# Designing a minibinder against 5-carboxymethyl-2-hydroxymuconate Delta-isomerase

The target, an isomerase from Phyllobacteriaceae: MPHITIEYSAGSSRRIDIDALARAVHSAAQSSGHFAPNVVRTFAQEANFSCVADEADDNCFVQIIMRMAPGRTREVRKEISQLVFAAAAYAVAKELERGRLGLRIDITESDPELSVSRNTLPL

The starting binder, 70 residues long: SFVDAIFDMFRDLLAMAAAGGFSASQTEKYERYREIAEEAKRREERGELSETYQLIARQSKILLDAIAAQ

Backbone model:
């Protein structure tokens, strides 16, 4: 069930390979060993408008929100967030080293009584 | 460069974790990655590795240990 949303500030795609970032994040989640195969969904979207920190022209920000079903311990969720964050950092290391990028991940849990789904994709 | 070695290590270990571990032919890679992780830690202790690469190298060591425990 994990759904990963990557939001990035307007103009970030000029300096960040968004395909590589999304693939790295997706692959790390699948490699964590805490999800069934082929259930990860990863989406990346550019903000139409953004204000980042002091609004300097070169400021970029990437945030990753990972929503999953409840039931995993805090320690397991921390392991997942650290692995996925490292994969994102791997994909954007050049911009992190330039000092022009903020990167963040957060985990949320869905309420299964309020979730409805039907998935016919192969498993 | 040493940074390239860290990137190659992380990429390979992530792929190996997805595949369920090391094959017998990958024992030499395991030893090499352990050495890279140890050198990354030494450079971190000397202040010679940026926080970005410290984070990637630390996570690589975690993957390495997890795969070795399989």
């Amino acid at each position: 069930m994990p759904h990963i949303t990557i939001e990035y500030s307007a103009g970030s795609s000029r300096r960040i390979d968004i395909d590589a970032l999304a693939r790295a994040v997706h692959s790390a989640a699948q490699s964590s060993g805490h999800f069934a195969p082929n259930v990860v969904r990863t989406f990346a979207q550019e903000a139409n408008f953004s204000c980042v920190a002091d609004e300097a022209d070169d400021n970029c920000f990437v945030q990753i929100i990972m929503r999953m079903a409840p039931g995993r311990t805090r320690e397991v969720r921390k392991e997942i967030s650290q692995l996925v964050f490292a994969a994102a950092a791997y994909a954007v290391a050049k911009e992190l080293e330039r000092g022009r990028l903020g990167l963040r991940i957060d985990i949320t849990e869905s309420d299964p009584e309020l979730s409805v789904s039907r998935n016919t994709l192969p498993l | 460069s040493f940074v390239d070695a860290i990137f190659d290590m992380f990429r390979d270990l992530l792929a190996m974790a997805a595949a369920g571990g090391f094959s017998a032919s990958q024992t030499e890679k395991y030893e090499r990655y352990r050495e890279i992780a140890e050198e990354a830690k030494r450079r971190e202790e000397r202040g010679e590795l940026s926080e970005t690469y410290q984070l990637i190298a630390r996570q690589s060591k975690i993957l390495l240990d997890a795969i070795a425990a399989q």

The site lies across two helical stretches of the target. Small residues such as Ala28, Ser31, Ala86 and Ala93 let a partner come close, while Leu83, Phe85 and Tyr90 offer larger surfaces to lean on. The binder covers this patch with helices 1 and 3, and its Ser50 and Thr52 hydrogen-bond to target Glu97.

All structures and binding outcomes here are computed, not measured. Each step mutates the working design, meaning the best one so far, and is compared with it.

## Step 1: Q59I

The binder receives Q59I, and the predicted outcome is a large decline in binding. Binder Gln59, in helix 3, rests against target Leu83 and Ala86. With isoleucine there, no reliable bound arrangement emerges. A nonpolar residue might seem to suit these neighbours, but isoleucine branches near the backbone and may lack the reach or polar tip this position needs.

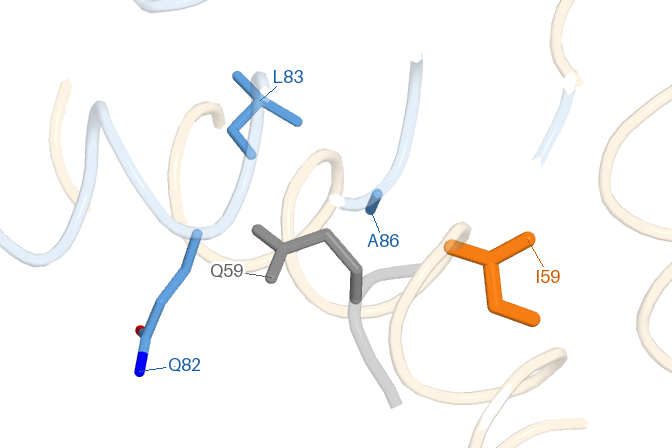
Q59I overlaid on the earlier pose near target Gln82, Leu83 and Ala86, with the old side chain gray, the new one orange and target residues blue. Here and below, any dashes link polar atoms that lie close in one sampled model; the discussion ignores those that don't recur across predictions.

## Step 2: F10H/L14V

After F10H/L14V, the binder is expected to show a large loss in affinity. In helix 1, its Phe10 covers target Ala86, Ala87 and Tyr90, and its Leu14 meets target Ala28 and Ser31. The variant cannot be placed with confidence. A more polar ring and a shorter side chain plausibly thin the hydrophobic contact, though either could be responsible.

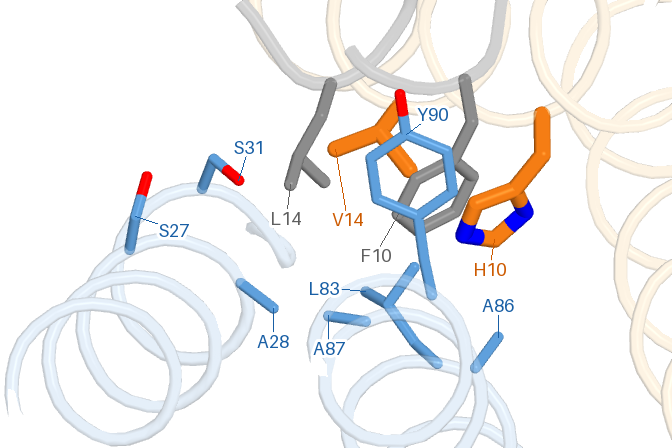
F10H/L14V beside target Ala28, Ser31, Ala86, Ala87 and Tyr90.

## Step 3: R11F/A17Q

The modelled interaction of the R11F/A17Q variant loses much of its strength. In the working design, binder Arg11 lies against target Tyr90 and binder Ala17 only grazes target Ser31. With both helix 1 mutations, the binding mode becomes uncertain. A rigid ring may be a poor substitute for flexible, charged arginine, but that mutation is not tested alone.

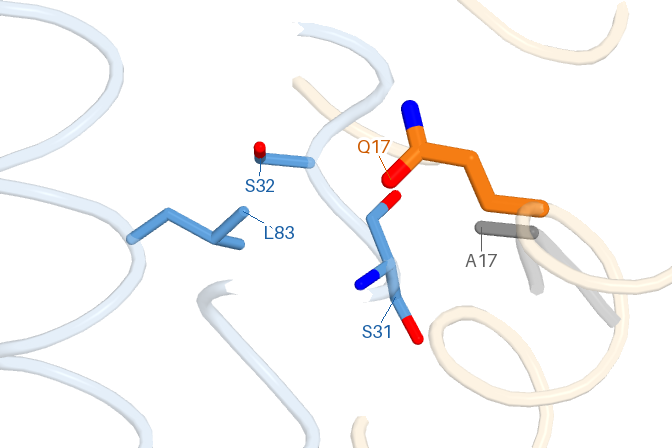
A17Q near target Ser31, Ser32 and Leu83.

## Step 4: F7R/A18R/Q59A

With F7R/A18R/Q59A, predicted binding goes down sharply. Beforehand, binder Phe7 contacts target Tyr90 and Ala93, binder Ala18 skims target Ser31, and binder Gln59 meets target Leu83 and Ala86. Afterwards there is no dependable complex to inspect. Either the added charges on helix 1 or the shortened side chain at 59 could explain the loss.

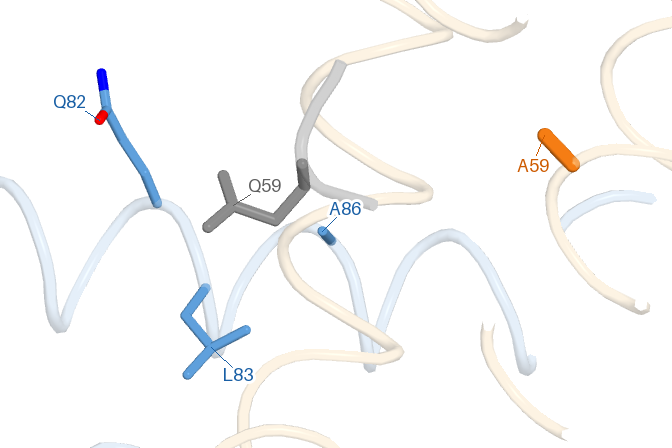
Q59A overlaid on the earlier pose, with target Gln82, Leu83 and Ala86.

## Step 5: F7H/A17R/I62V

F7H/A17R/I62V is predicted to strengthen binding. Binder His7 gives up phenylalanine's contact with target Ala93, but keeps a ring against target Tyr90 and hydrogen-bonds to that residue's backbone. Binder Arg17 reaches much farther than alanine, lying along target Ser31 and bonding to the backbone of Ser31 and Ser32. Binder position 62, in helix 3, makes no lasting contact before or after, and binder Leu14 loses its backbone hydrogen bond to target Ser31.

The new polar contacts are a likely source of the gain, although no mutation is isolated. All three enter the working design.

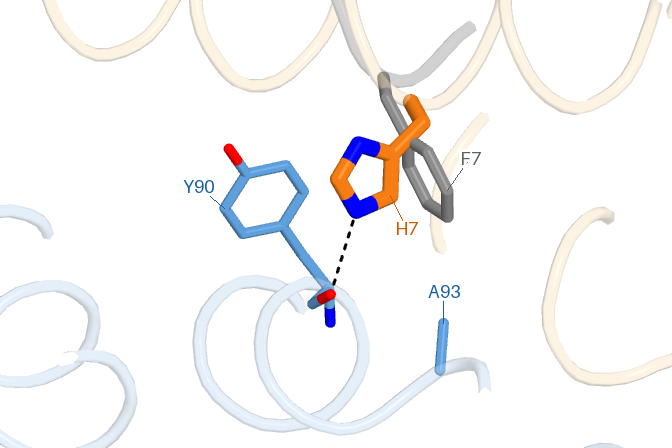
F7H beside target Tyr90 and Ala93.

## Step 6: L14T/I56S

Against the working design, L14T/I56S ranks far lower for predicted binding. Binder Leu14 sits on target Ala28, and binder Ile56, in helix 3, on target Ala89 and Tyr90. Their small, polar replacements leave no convincing complex, perhaps because both binder helices lose nonpolar surface at once.

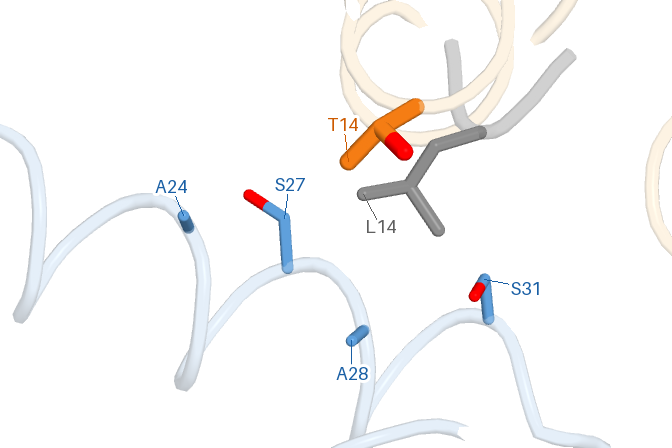
L14T near target Ala24, Ser27, Ala28 and Ser31.

## Step 7: H7W/F10Y/Q59Y

The binder receives H7W/F10Y/Q59Y, and the computed result is a steep decline in binding. Binder His7 and Phe10 both touch target Tyr90, while binder Gln59 here meets target Gln82 and Ala86. Each replacement is larger, and the variant finds no trustworthy placement. Crowding is a reasonable guess, but we cannot say where.

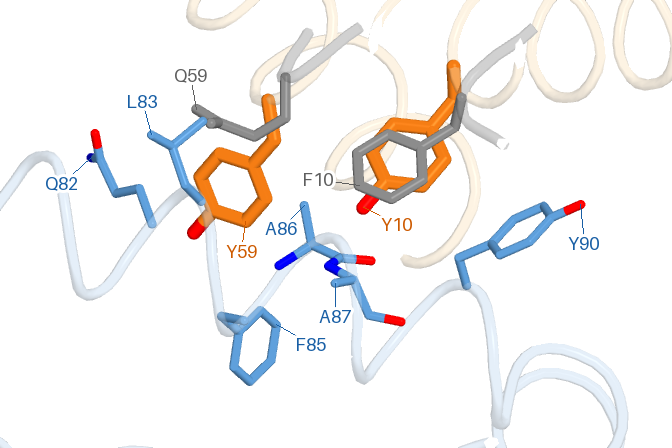
F10Y/Q59Y with target Gln82, Leu83, Ala86 and Tyr90.

## Step 8: L14I/A18L

After L14I/A18L, the binder is expected to gain affinity. Its Ile14 keeps the contact with target Ala28 and adds target Ser27. Its Leu18 settles against target Gln30 and Ser31, where alanine hardly reached. Elsewhere, binder Tyr53 picks up target Ala93. Helix 1 now covers more of the target, which probably explains the gain, and both mutations are carried forward.

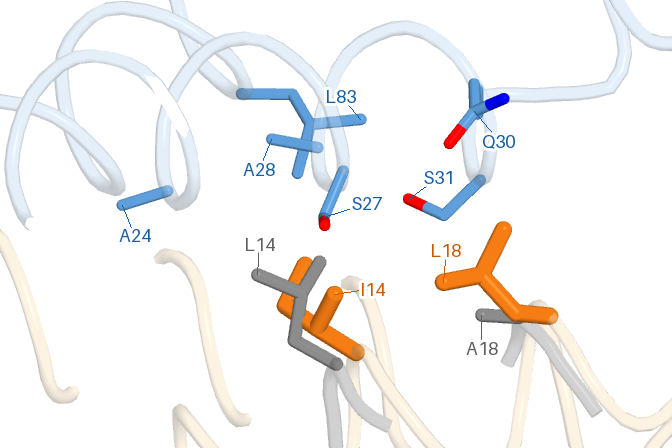
L14I/A18L against target Ser27, Ala28, Gln30 and Ser31.

## Step 9: R17Q/S50N/L55F

The modelled interaction of the R17Q/S50N/L55F variant is far weaker than that of the working design. Binder Gln17 still touches target Ser31 but lacks arginine's hydrogen bonds to the target backbone. In the binder's loop, Asn50 only brushes target Glu97, to which serine was bonded. Binder Phe55 keeps leucine's contacts with target Phe85 and Ala86 and adds Gln82.

The effects spread. Binder His7 loses its bond to target Tyr90, and binder Thr52 loses its packing with target Leu96 and its bond to Glu97, although binder Arg11 gains a bond to target Tyr90. Together these changes suggest a shift across the interface that the new contacts cannot offset.

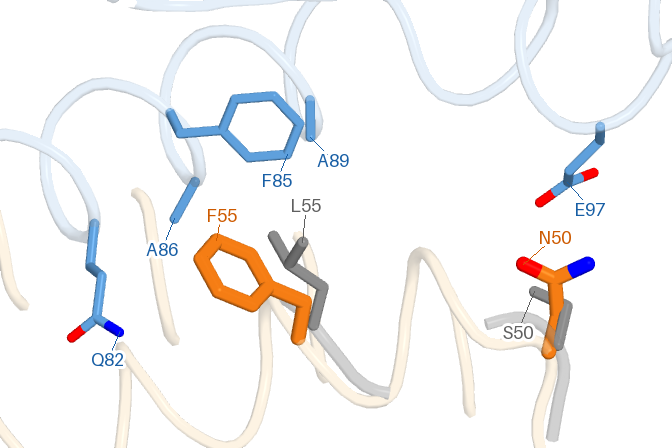
S50N/L55F near target Gln82, Phe85, Ala86 and Glu97.

## Step 10: I14N/R17S

With I14N/R17S, predicted binding goes down. Binder Asn14 trades isoleucine's packing for hydrogen bonds to target Ser27 and Ser31. Binder Ser17 scarcely reaches target Ser31 and loses arginine's bonds to the backbone. New hydrogen bonds need not be a net gain, since polar groups must shed water to form them, and here they apparently fail to repay what is lost.

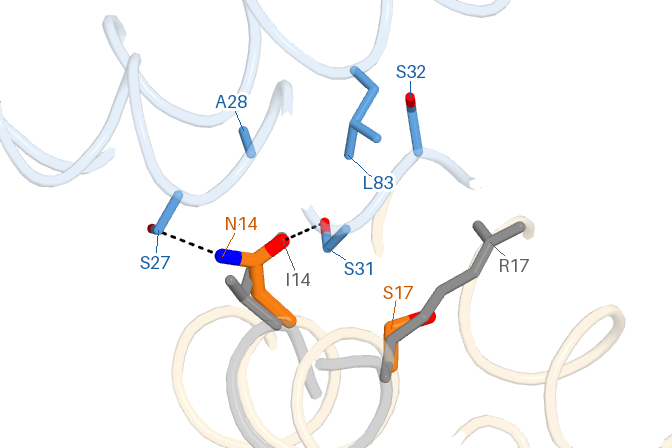
I14N/R17S beside target Ser27, Ala28, Ser31 and Ser32.

## Step 11: Q59G

Q59G is predicted to weaken binding greatly. Glycine removes the binder side chain that lies on target Leu83 and Ala86, and the complex is no longer well defined. It may also loosen helix 3. Since isoleucine also fares badly here in step 1, glutamine's particular length and polarity seem to matter.

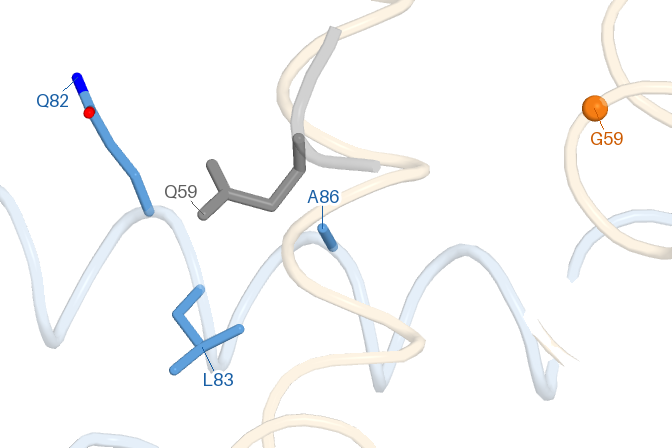
Q59G overlaid on the earlier pose, with target Gln82, Leu83 and Ala86.

## Step 12: L55D

Compared with the working design, L55D ranks about equally for predicted binding. Binder Leu55 rests on target Phe85 and Ala86, whereas aspartate makes only glancing contact. Binder Phe10 gains target Leu83, and binder Arg17 loses its bond to target Ser32. Leucine's packing may contribute little, or the changes may cancel. The working design keeps Leu55.

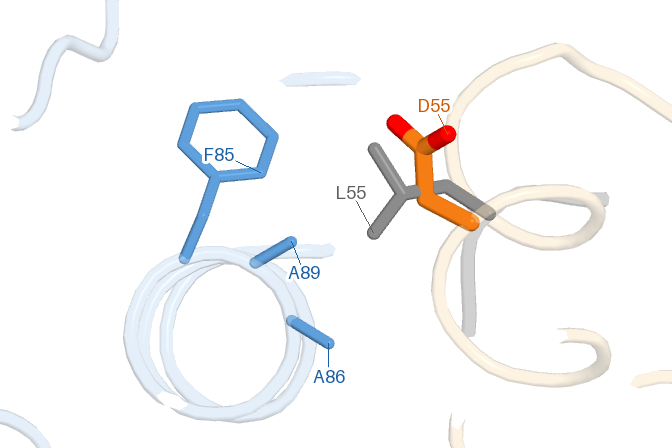
L55D near target Phe85, Ala86 and Ala89.

## Step 13: T52V

The binder receives T52V, and the predicted outcome is essentially no change in binding. Valine has threonine's shape, with a methyl replacing the hydroxyl. In helix 3 it keeps target Ala93 and Leu96 and touches target Glu97 without the former hydrogen bond, while binder Ile56 loses target Ala89. That hydrogen bond appears dispensable, perhaps because water competes for the glutamate. The working design retains Thr52.

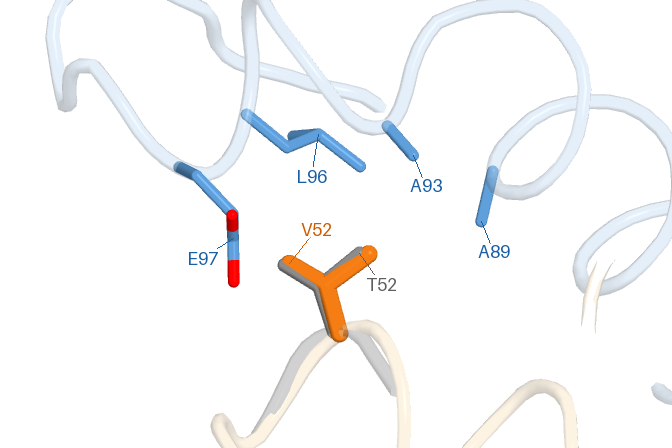
T52V among target Ala89, Ala93, Leu96 and Glu97.

## Step 14: Q54R/Q59A

After Q54R/Q59A, the binder is expected to lose much of its affinity. In helix 3, its Gln54 has no persistent target contact, while its Gln59 meets target Leu83 and Ala86. The variant yields no credible bound structure. Steps 1 and 11 make the loss of Gln59 the likelier cause, without clearing the new arginine.

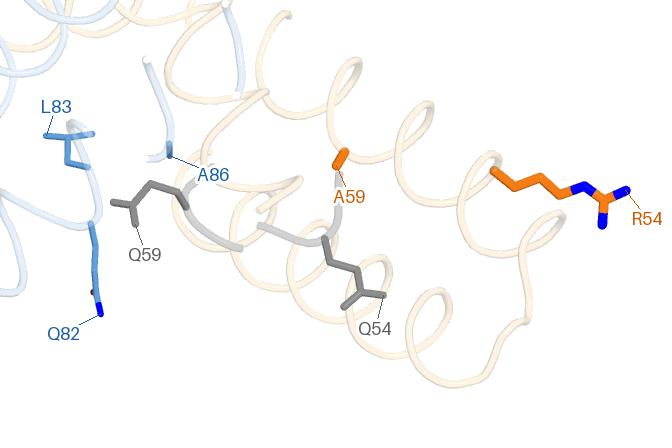
Q54R/Q59A overlaid on the earlier pose, with target Gln82, Leu83 and Ala86.

## Step 15: F22P

The modelled interaction of the F22P variant gains strength over the working design. Binder position 22 lies in a loop, and neither side chain holds a contact with the target, so contacts do not explain the result. Proline restricts the backbone and might steady the loop. The mutation is kept.

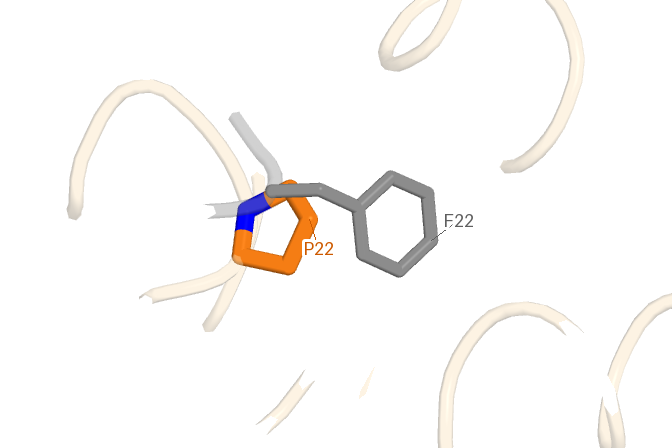
F22P in the binder, with no target residue close enough to draw.

## Step 16: I14L/R17L

With I14L/R17L, predicted binding goes down. Like isoleucine, binder Leu14 touches target Ser27, Ala28 and Ser31, and it adds a backbone hydrogen bond to Ser31. Binder Leu17 still meets target Ser31, but its side chain cannot bond to the backbone of Ser31 or Ser32. Losing arginine's polar end is the more plausible cause, though the two mutations are not separated.

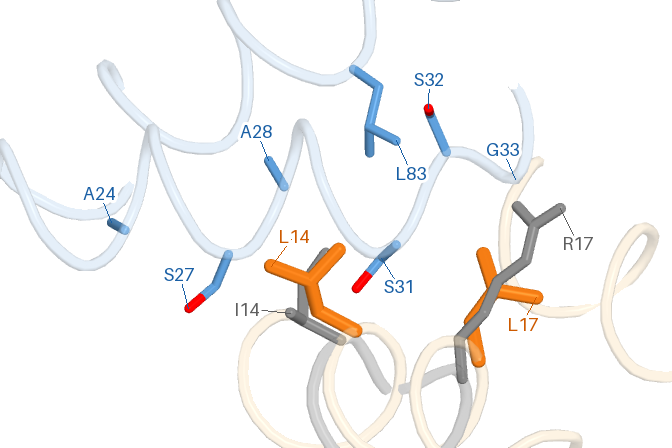
I14L/R17L beside target Ser27, Ala28, Ser31 and Ser32.

## The resulting design

The best design is the one from step 15: SFVDAIHDMFRDLIAMRLAGGPSASQTEKYERYREIAEEAKRREERGELSETYQLIARQSKVLLDAIAAQ

It carries F7H/L14I/A17R/A18L/F22P/I62V. Its predicted binding is far better than that of the starting binder, and its interface is modelled with confidence.

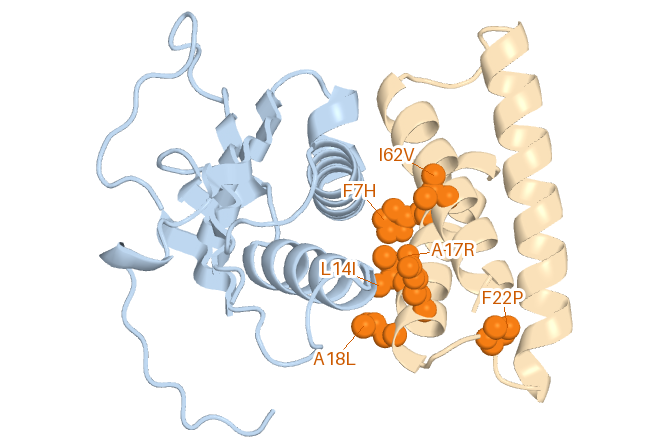
The whole final complex, with the target pale blue, the binder pale orange and side chains that differ from the start as orange spheres.

## What this target wants from a binder

On binder helix 1, the predictions favor His7, Phe10 and Arg11 around target Tyr90: a hydrogen-bonding ring, a nonpolar ring and a long, flexible side chain. They also favor aliphatic residues at binder positions 14 and 18, against target Ser27 to Ser31, and an arginine at 17 that can reach the target backbone. These preferences all come from combined mutations, so individual contributions remain uncertain.

On binder helix 3, the clearest preference is for Gln59 against target Leu83 and Ala86. Binder Tyr53, Ile56 and Leu63 supply further packing, and Ser50 in the nearby loop bonds to target Glu97, though none is tested alone. Binder position 52 accepts threonine or valine, and 55 accepts leucine or aspartate. Away from the interface, proline is favored over phenylalanine at binder position 22.

The predictions argue against replacing binder Gln59. More tentatively, they argue against giving up Arg17, altering Phe10, or putting small polar residues at binder positions 14 and 56.